Scientist: What surface does this nanobody cover?

Colleague: A mostly helical patch on a bacterial DUF6922 domain-containing protein, with aromatic and methionine side chains among polar and charged ones. All structures and outcomes here are computed predictions, untested by experiment.

Scientist: The target sequence is: MVSIPEELRYLFWDTDFESLNHQKHKRYIIERILELGDEKAYRWMFKTYKSEEIIEAVKKSRNISRKTALMMCNFYDIPKEEVACLKTSFPIKH

The starting nanobody is: QLQLVESGGGLVQPGGSLRLSCEASGFTSIVHAMGWYRQAPGKQRELVAYILLMDITDYADSVKGRFTISRDNAKNTVYLQMNSLRPEDTAIYYCAKLSMPDGVVTVAYWGKGTPVTVSS

Predicted structure:
């Protein structure tokens, strides 16, 4: 069982850190690291998850910013039209 | 068209320093994964260093402690500071835009290369 490193506790202030499981909660963990993580968090994420798991989280997440999504699209060459938070639906400004 | 343009190569004495630059042009956003590779005469091209998003860096063992990769996102430019140069560092140095399918670092685009010669 892969334990989430203690040095990443700062990302999970609003949950029971000891109950987190890297496999069971992977979408939630990936989203937090993508949006709020530093270098050590990103290194752990890349070591722990396959690229396809991270890419799926980027595509389906509603909990990462457009800036983060665009960065990950650039990094993984993900078509923007496949990413939920980048699908633009905004009213025409008056 | 997407381009990676290296500069800063040249002739230097052993123990000297050079700073290579690679400017990424034609990209609509910051290039977050860049690397330096080198190819000595008669040898295969090898990774020297890379920098990923969040400034995650790594180095070939042969250059650790002597070379430093960095970047200036405002200029979409990556640098390789090469100190304590040795004759075995002689090579053509290539900038590369990287990609990580399945966690393996691969090259998506190559630069033209800039020659570096370390010789007395």

Numbering runs sequentially along each chain, not by an antibody scheme. The first trial puts glutamine in place of the binder's His32, in CDR1, and phenylalanine in place of Leu53, in CDR2. On the target, His32 touches Met71 and Asn74, and Leu53 touches Tyr42, Phe46, Met72 and Phe75. Does this hurt binding?

Colleague: Yes, predicted binding is weaker. No reliable pose emerges, and either substitution could be responsible.

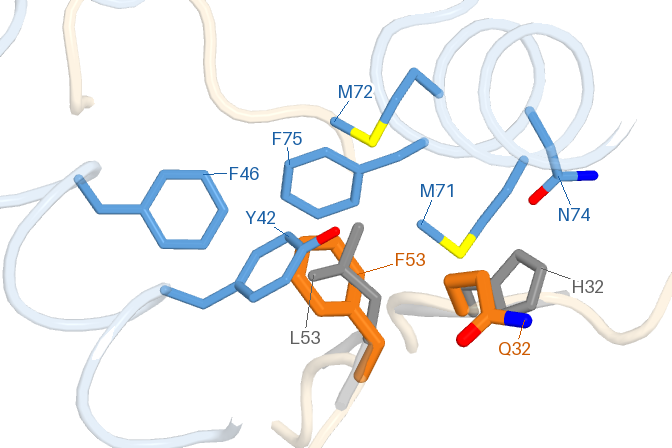
Glutamine at 32 and phenylalanine at 53 near target Asn74 and Phe75, with old side chains gray, new ones orange and target residues blue. Only one of the repeated predictions is pictured each time, with dashes for its possible hydrogen bonds; the description keeps to bonds found in a majority of the models.

Scientist: Take leucine in place of His32 and threonine in place of Ile56, a CDR2 residue lying against target Tyr42, Arg43 and Phe46. Better, worse or a tie?

Colleague: Far worse in the prediction, with no dependable pose. Threonine may cover those aromatic rings poorly, though its effect isn't isolated.

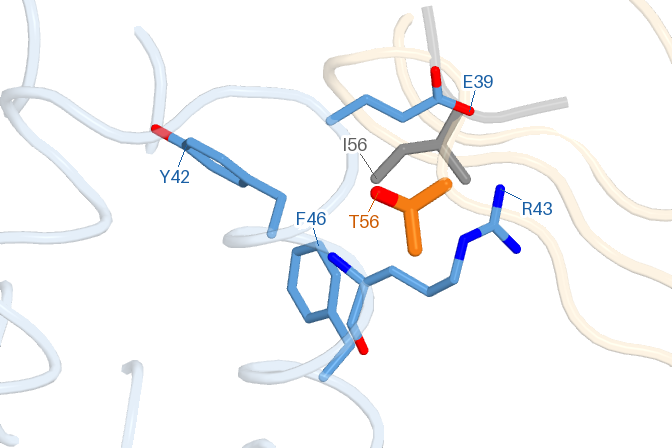
Threonine in place of Ile56, beside target Tyr42, Arg43 and Phe46.

Scientist: Next come valine in place of Leu53 and serine in place of CDR3's Asp102, whose backbone hydrogen-bonds to target Ser51. Does the binder hold on as well?

Colleague: Yes, about as well, as modelled. Valine keeps target Tyr42, Phe46 and Phe75 and trades Met72 for Met71, while serine only grazes Ser51. A smaller aliphatic side chain seems adequate at 53. The starting design remains the current lead.

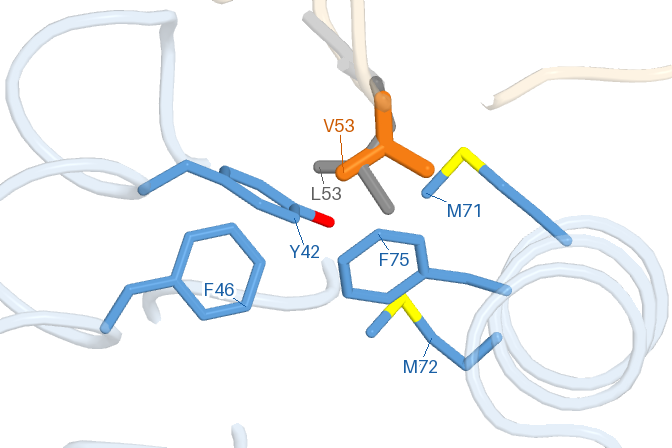
Valine in place of Leu53, among target Tyr42, Phe46, Met71 and Phe75.

Scientist: How would you categorise tyrosine in place of His32 with aspartate in place of Met54, which rests against target Asp38 and Tyr42 from CDR2?

Colleague: Strongly affinity-reducing, by prediction, with no clear pose. Aspartate might be repelled by target Asp38, but this trial can't separate the substitutions.

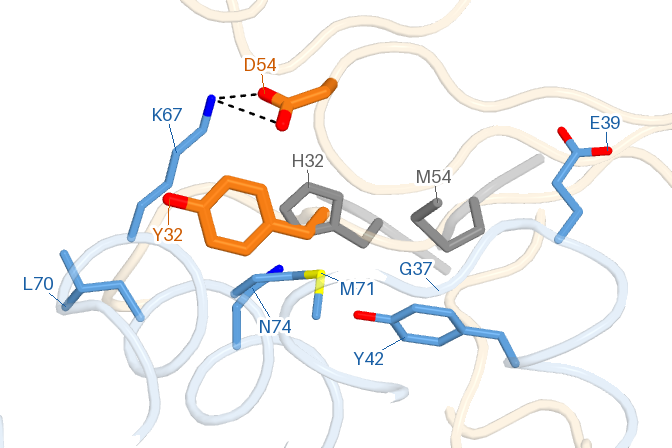
Tyrosine at 32 and aspartate at 54, near target Glu39, Tyr42, Met71 and Asn74.

Scientist: Would aspartate in place of Ile56, alone, be expected to raise or lower binding?

Colleague: Lower it sharply. The pose is uncertain, but a charged group probably can't replace nonpolar contact with target Tyr42 and Phe46, even with Arg43 nearby.

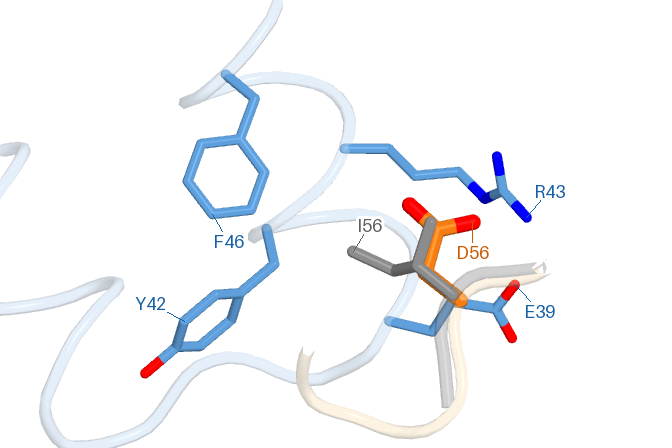
Aspartate in place of Ile56, overlaid on the earlier pose beside target Tyr42, Arg43 and Phe46.

Scientist: Consider threonine in place of CDR1's Ser29, which hydrogen-bonds to target Asn74, and lysine in place of CDR2's Thr57, whose backbone bonds to target Arg43. Do they hurt?

Colleague: No, computed binding is essentially unchanged. Thr29 loses the hydrogen bond, suggesting it matters little. Lys57 keeps the backbone bond, which needs no particular side chain. Neither is carried forward.

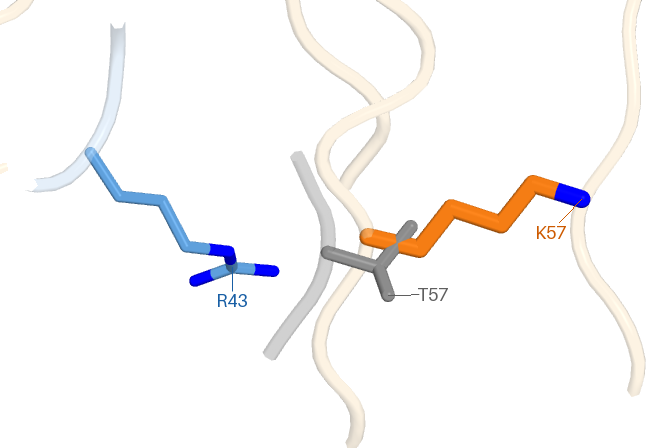
Lysine in place of Thr57, beside target Arg43.

Scientist: How would you tag serine in place of Leu53, amid the target's aromatic rings: better, worse or tie?

Colleague: Far worse, the prediction says, and without a settled pose. Since valine is tolerated, serine is probably too small and polar for this hydrophobic patch.

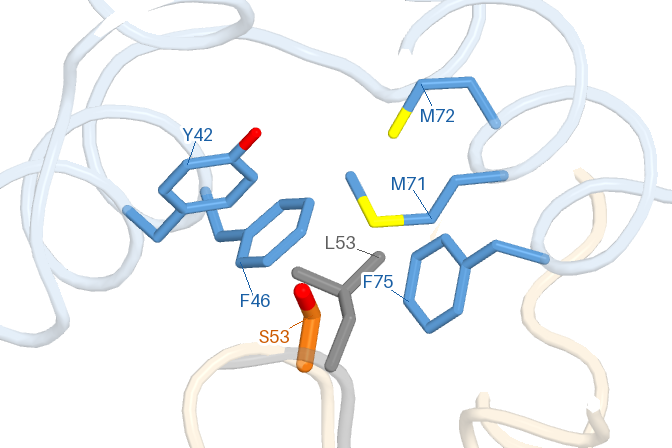
Serine in place of Leu53, overlaid on the earlier pose among target Tyr42, Phe46 and Phe75.

Scientist: Now aspartate goes in place of both His32 and its CDR1 neighbour Ile30, which brushes target Asn74. Does that variant hold on as well?

Colleague: No, it is predicted to hold less well. There are no trustworthy contacts to explain why, or which aspartate matters.

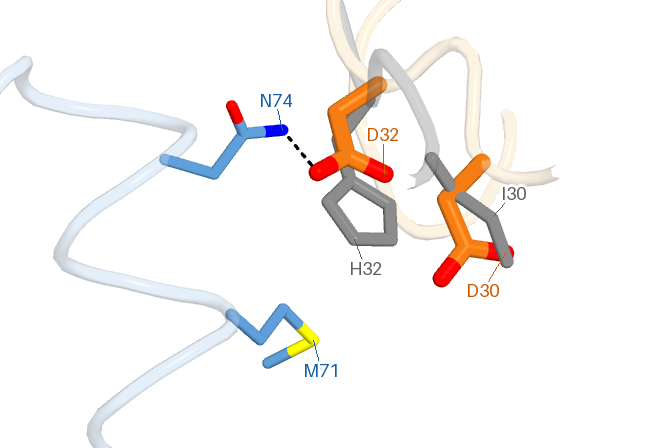
Aspartates in place of Ile30 and His32, near target Met71 and Asn74.

Scientist: Which category fits phenylalanine in place of Leu53 with proline in place of Ser99, a CDR3 residue skimming target Phe75 and Asp77?

Colleague: Markedly affinity-reducing, as computed, with the pose unresolved. Both variants carrying Phe53 fall behind, hinting at crowding, although proline could also distort CDR3.

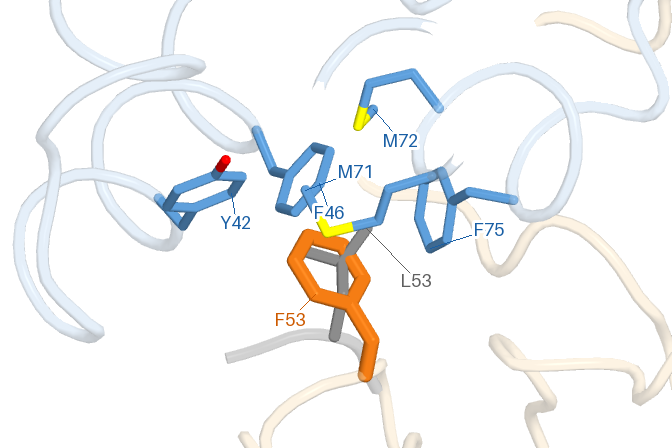
Phenylalanine in place of Leu53, among target Tyr42, Phe46, Met72 and Phe75.

Scientist: Should phenylalanine in place of Met54, next to target Asp38 and Tyr42, raise or lower binding?

Colleague: It is expected to lower it greatly. No convincing pose appears; perhaps a rigid ring can't fit where methionine does.

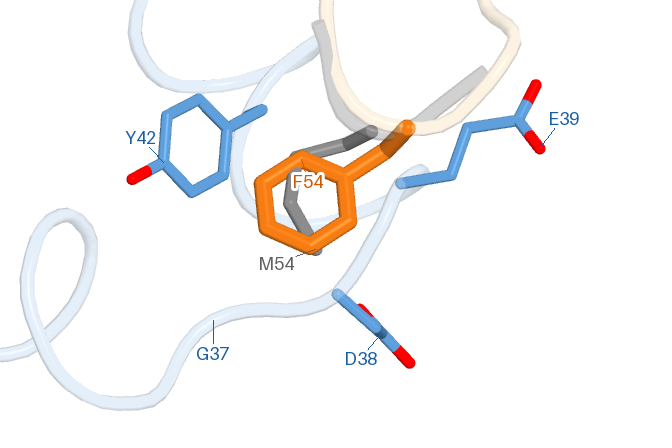
Phenylalanine in place of Met54, near target Asp38, Glu39 and Tyr42.

Scientist: Does isoleucine in place of Val31, a CDR1 residue just reaching target Asn74, hurt binding?

Colleague: No, predicted binding hardly moves. Isoleucine makes the same glancing contact, so its extra carbon probably adds little, although the binder's His32 gains a backbone hydrogen bond to Asn74. The current lead is still the start.

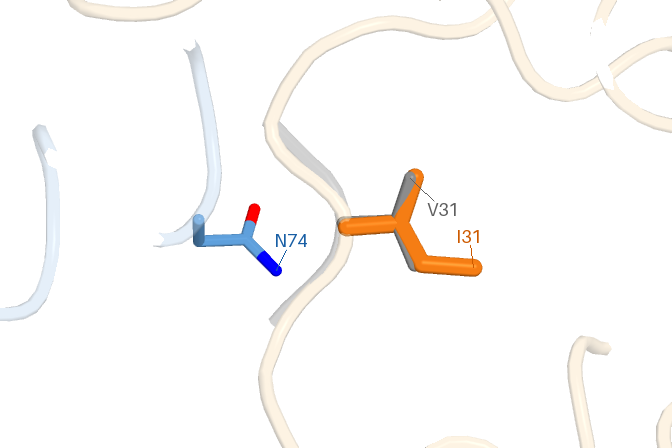
Isoleucine in place of Val31, beside target Asn74.

Scientist: Take tyrosine in place of Ile56 and phenylalanine in place of CDR3's Gly103, whose backbone bonds to target Ser51. Better, worse or a tie?

Colleague: Far worse, as modelled, with no reliable placement. Tyrosine may be too bulky, or the loop may need glycine's flexibility.

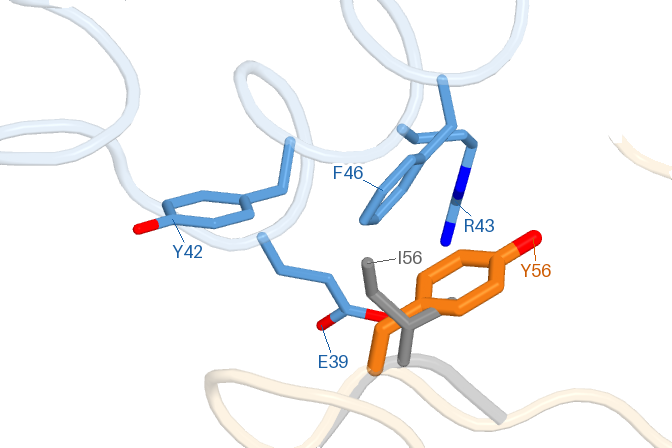
Tyrosine in place of Ile56, beside target Tyr42, Arg43 and Phe46.

Scientist: With tyrosine in place of both His32 and CDR3's Met100, which leans on target Phe75, does the binder hold on as well?

Colleague: Yes, and far better, by prediction, so this becomes the current lead. Tyr32 still touches target Met71 and Asn74. Tyr100 reaches target Phe46 as well as Phe75, and its backbone bonds to Ser51. The binder's Asp102 gains a bond to that serine, while Gly103 loses its own. Broader aromatic packing at 100 plausibly helps, but neither tyrosine is tested alone.

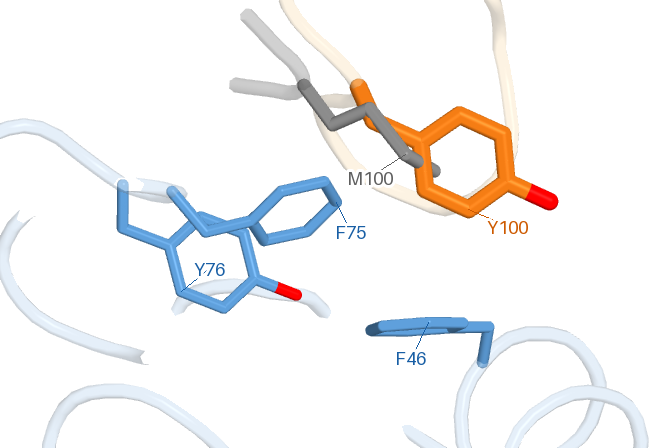
Tyrosine in place of Met100, near target Phe46, Phe75 and Tyr76.

Scientist: How would you categorise glutamate in place of that Tyr32, against target Met71 and Asn74?

Colleague: Affinity-enhancing in the prediction, and it joins the current lead. Glu32 hydrogen-bonds to target Asn74 and lies against it and Phe75, while the binder's Met54 trades target Asp38 for Met71. Glutamate's reach may let it combine polar contact with packing.

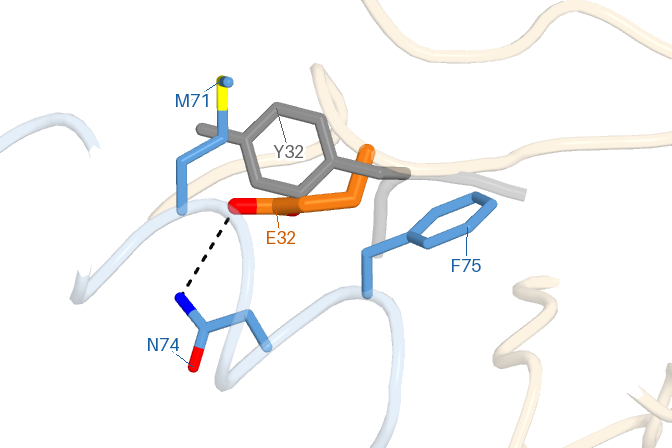
Glutamate in place of Tyr32, near target Met71, Asn74 and Phe75.

Scientist: Next are glycine in place of Ser99, now grazing target Asn74 and Phe75, and tryptophan in place of CDR3's Pro101, which brushes target Tyr76 and Asp77. Would they raise or lower binding?

Colleague: They are predicted to raise it, and both are kept. Gly99 makes no lasting contact, but Trp101 lies against target Ser51, Ile55 and Tyr76. The binder's Tyr100 adds target Tyr76, Asp102 adds target Lys50, and Met54 regains target Asp38. The large indole probably covers more nonpolar surface, and glycine may help the loop adjust; their shares are unknown.

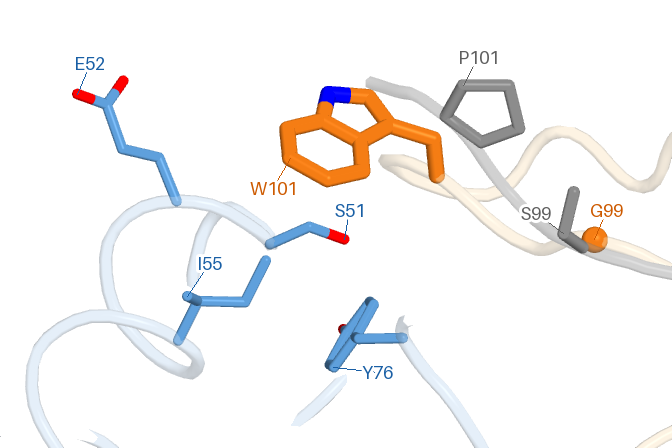
Tryptophan at 101 and glycine at 99 near target Ser51, Ile55 and Tyr76, with the old binder overlaid on the new pose.

Scientist: What about histidine in place of Ser29, bonded to target Asn74, and valine in place of Met54, touching target Asp38, Tyr42 and Met71? Do they hurt?

Colleague: No, modelled binding is about the same. His29 rests against Asn74 without the hydrogen bond, and Val54 keeps Tyr42 and Met71, which apparently suffices. The current lead stands.

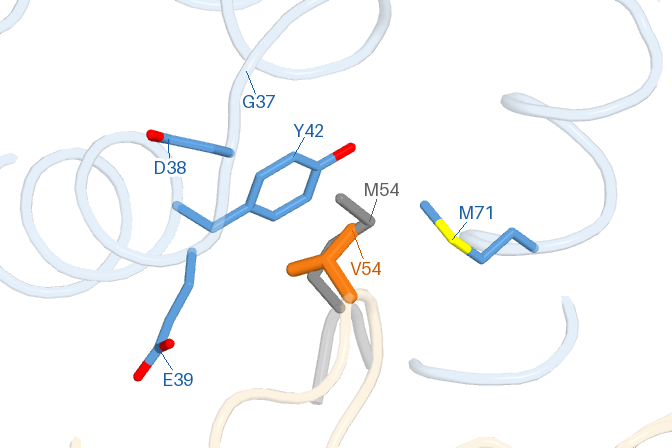
Valine in place of Met54, near target Asp38, Tyr42 and Met71.

Scientist: Which design ranks best overall?

Colleague: The one carrying Glu32, Gly99, Tyr100 and Trp101. It is predicted to bind far better than the start, with a confidently modelled interface.

Its sequence is: QLQLVESGGGLVQPGGSLRLSCEASGFTSIVEAMGWYRQAPGKQRELVAYILLMDITDYADSVKGRFTISRDNAKNTVYLQMNSLRPEDTAIYYCAKLGYWDGVVTVAYWGKGTPVTVSS

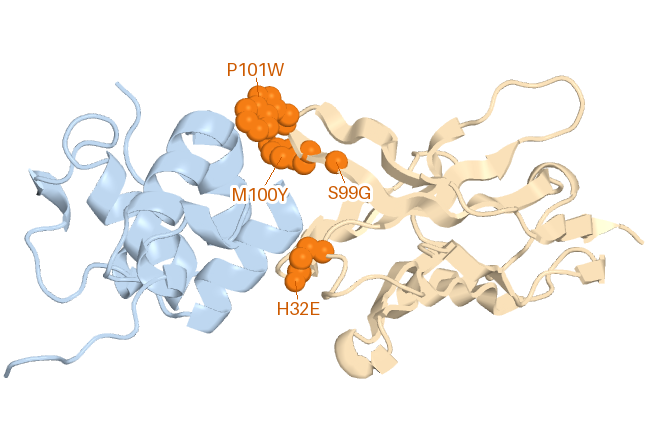
The final complex, with the target pale blue, the binder pale orange and side chains differing from the start as orange spheres.

Scientist: So what does this target want from a binder?

Colleague: The predictions favor covering its Tyr42, Phe46, Phe75 and Tyr76. In the binder's CDR2, that means moderately sized nonpolar side chains: leucine or valine at 53, methionine or valine at 54, and isoleucine at 56. In CDR3 they favor tyrosine at 100 and tryptophan at 101, alongside glycine at 99, though these come from paired substitutions. At 32, glutamate outranks tyrosine; in the final model it packs against target Met71, Asn74 and Phe75 without the earlier hydrogen bond. Binder positions 29, 31 and 57 tolerate the substitutions tried.

The clearest things to avoid are serine at 53, aspartate at 56 and phenylalanine at 54, each of which sharply lowers predicted binding alone. Aromatic rings at 53 or 56 and aspartate at 54 also look unfavorable, though only in combinations.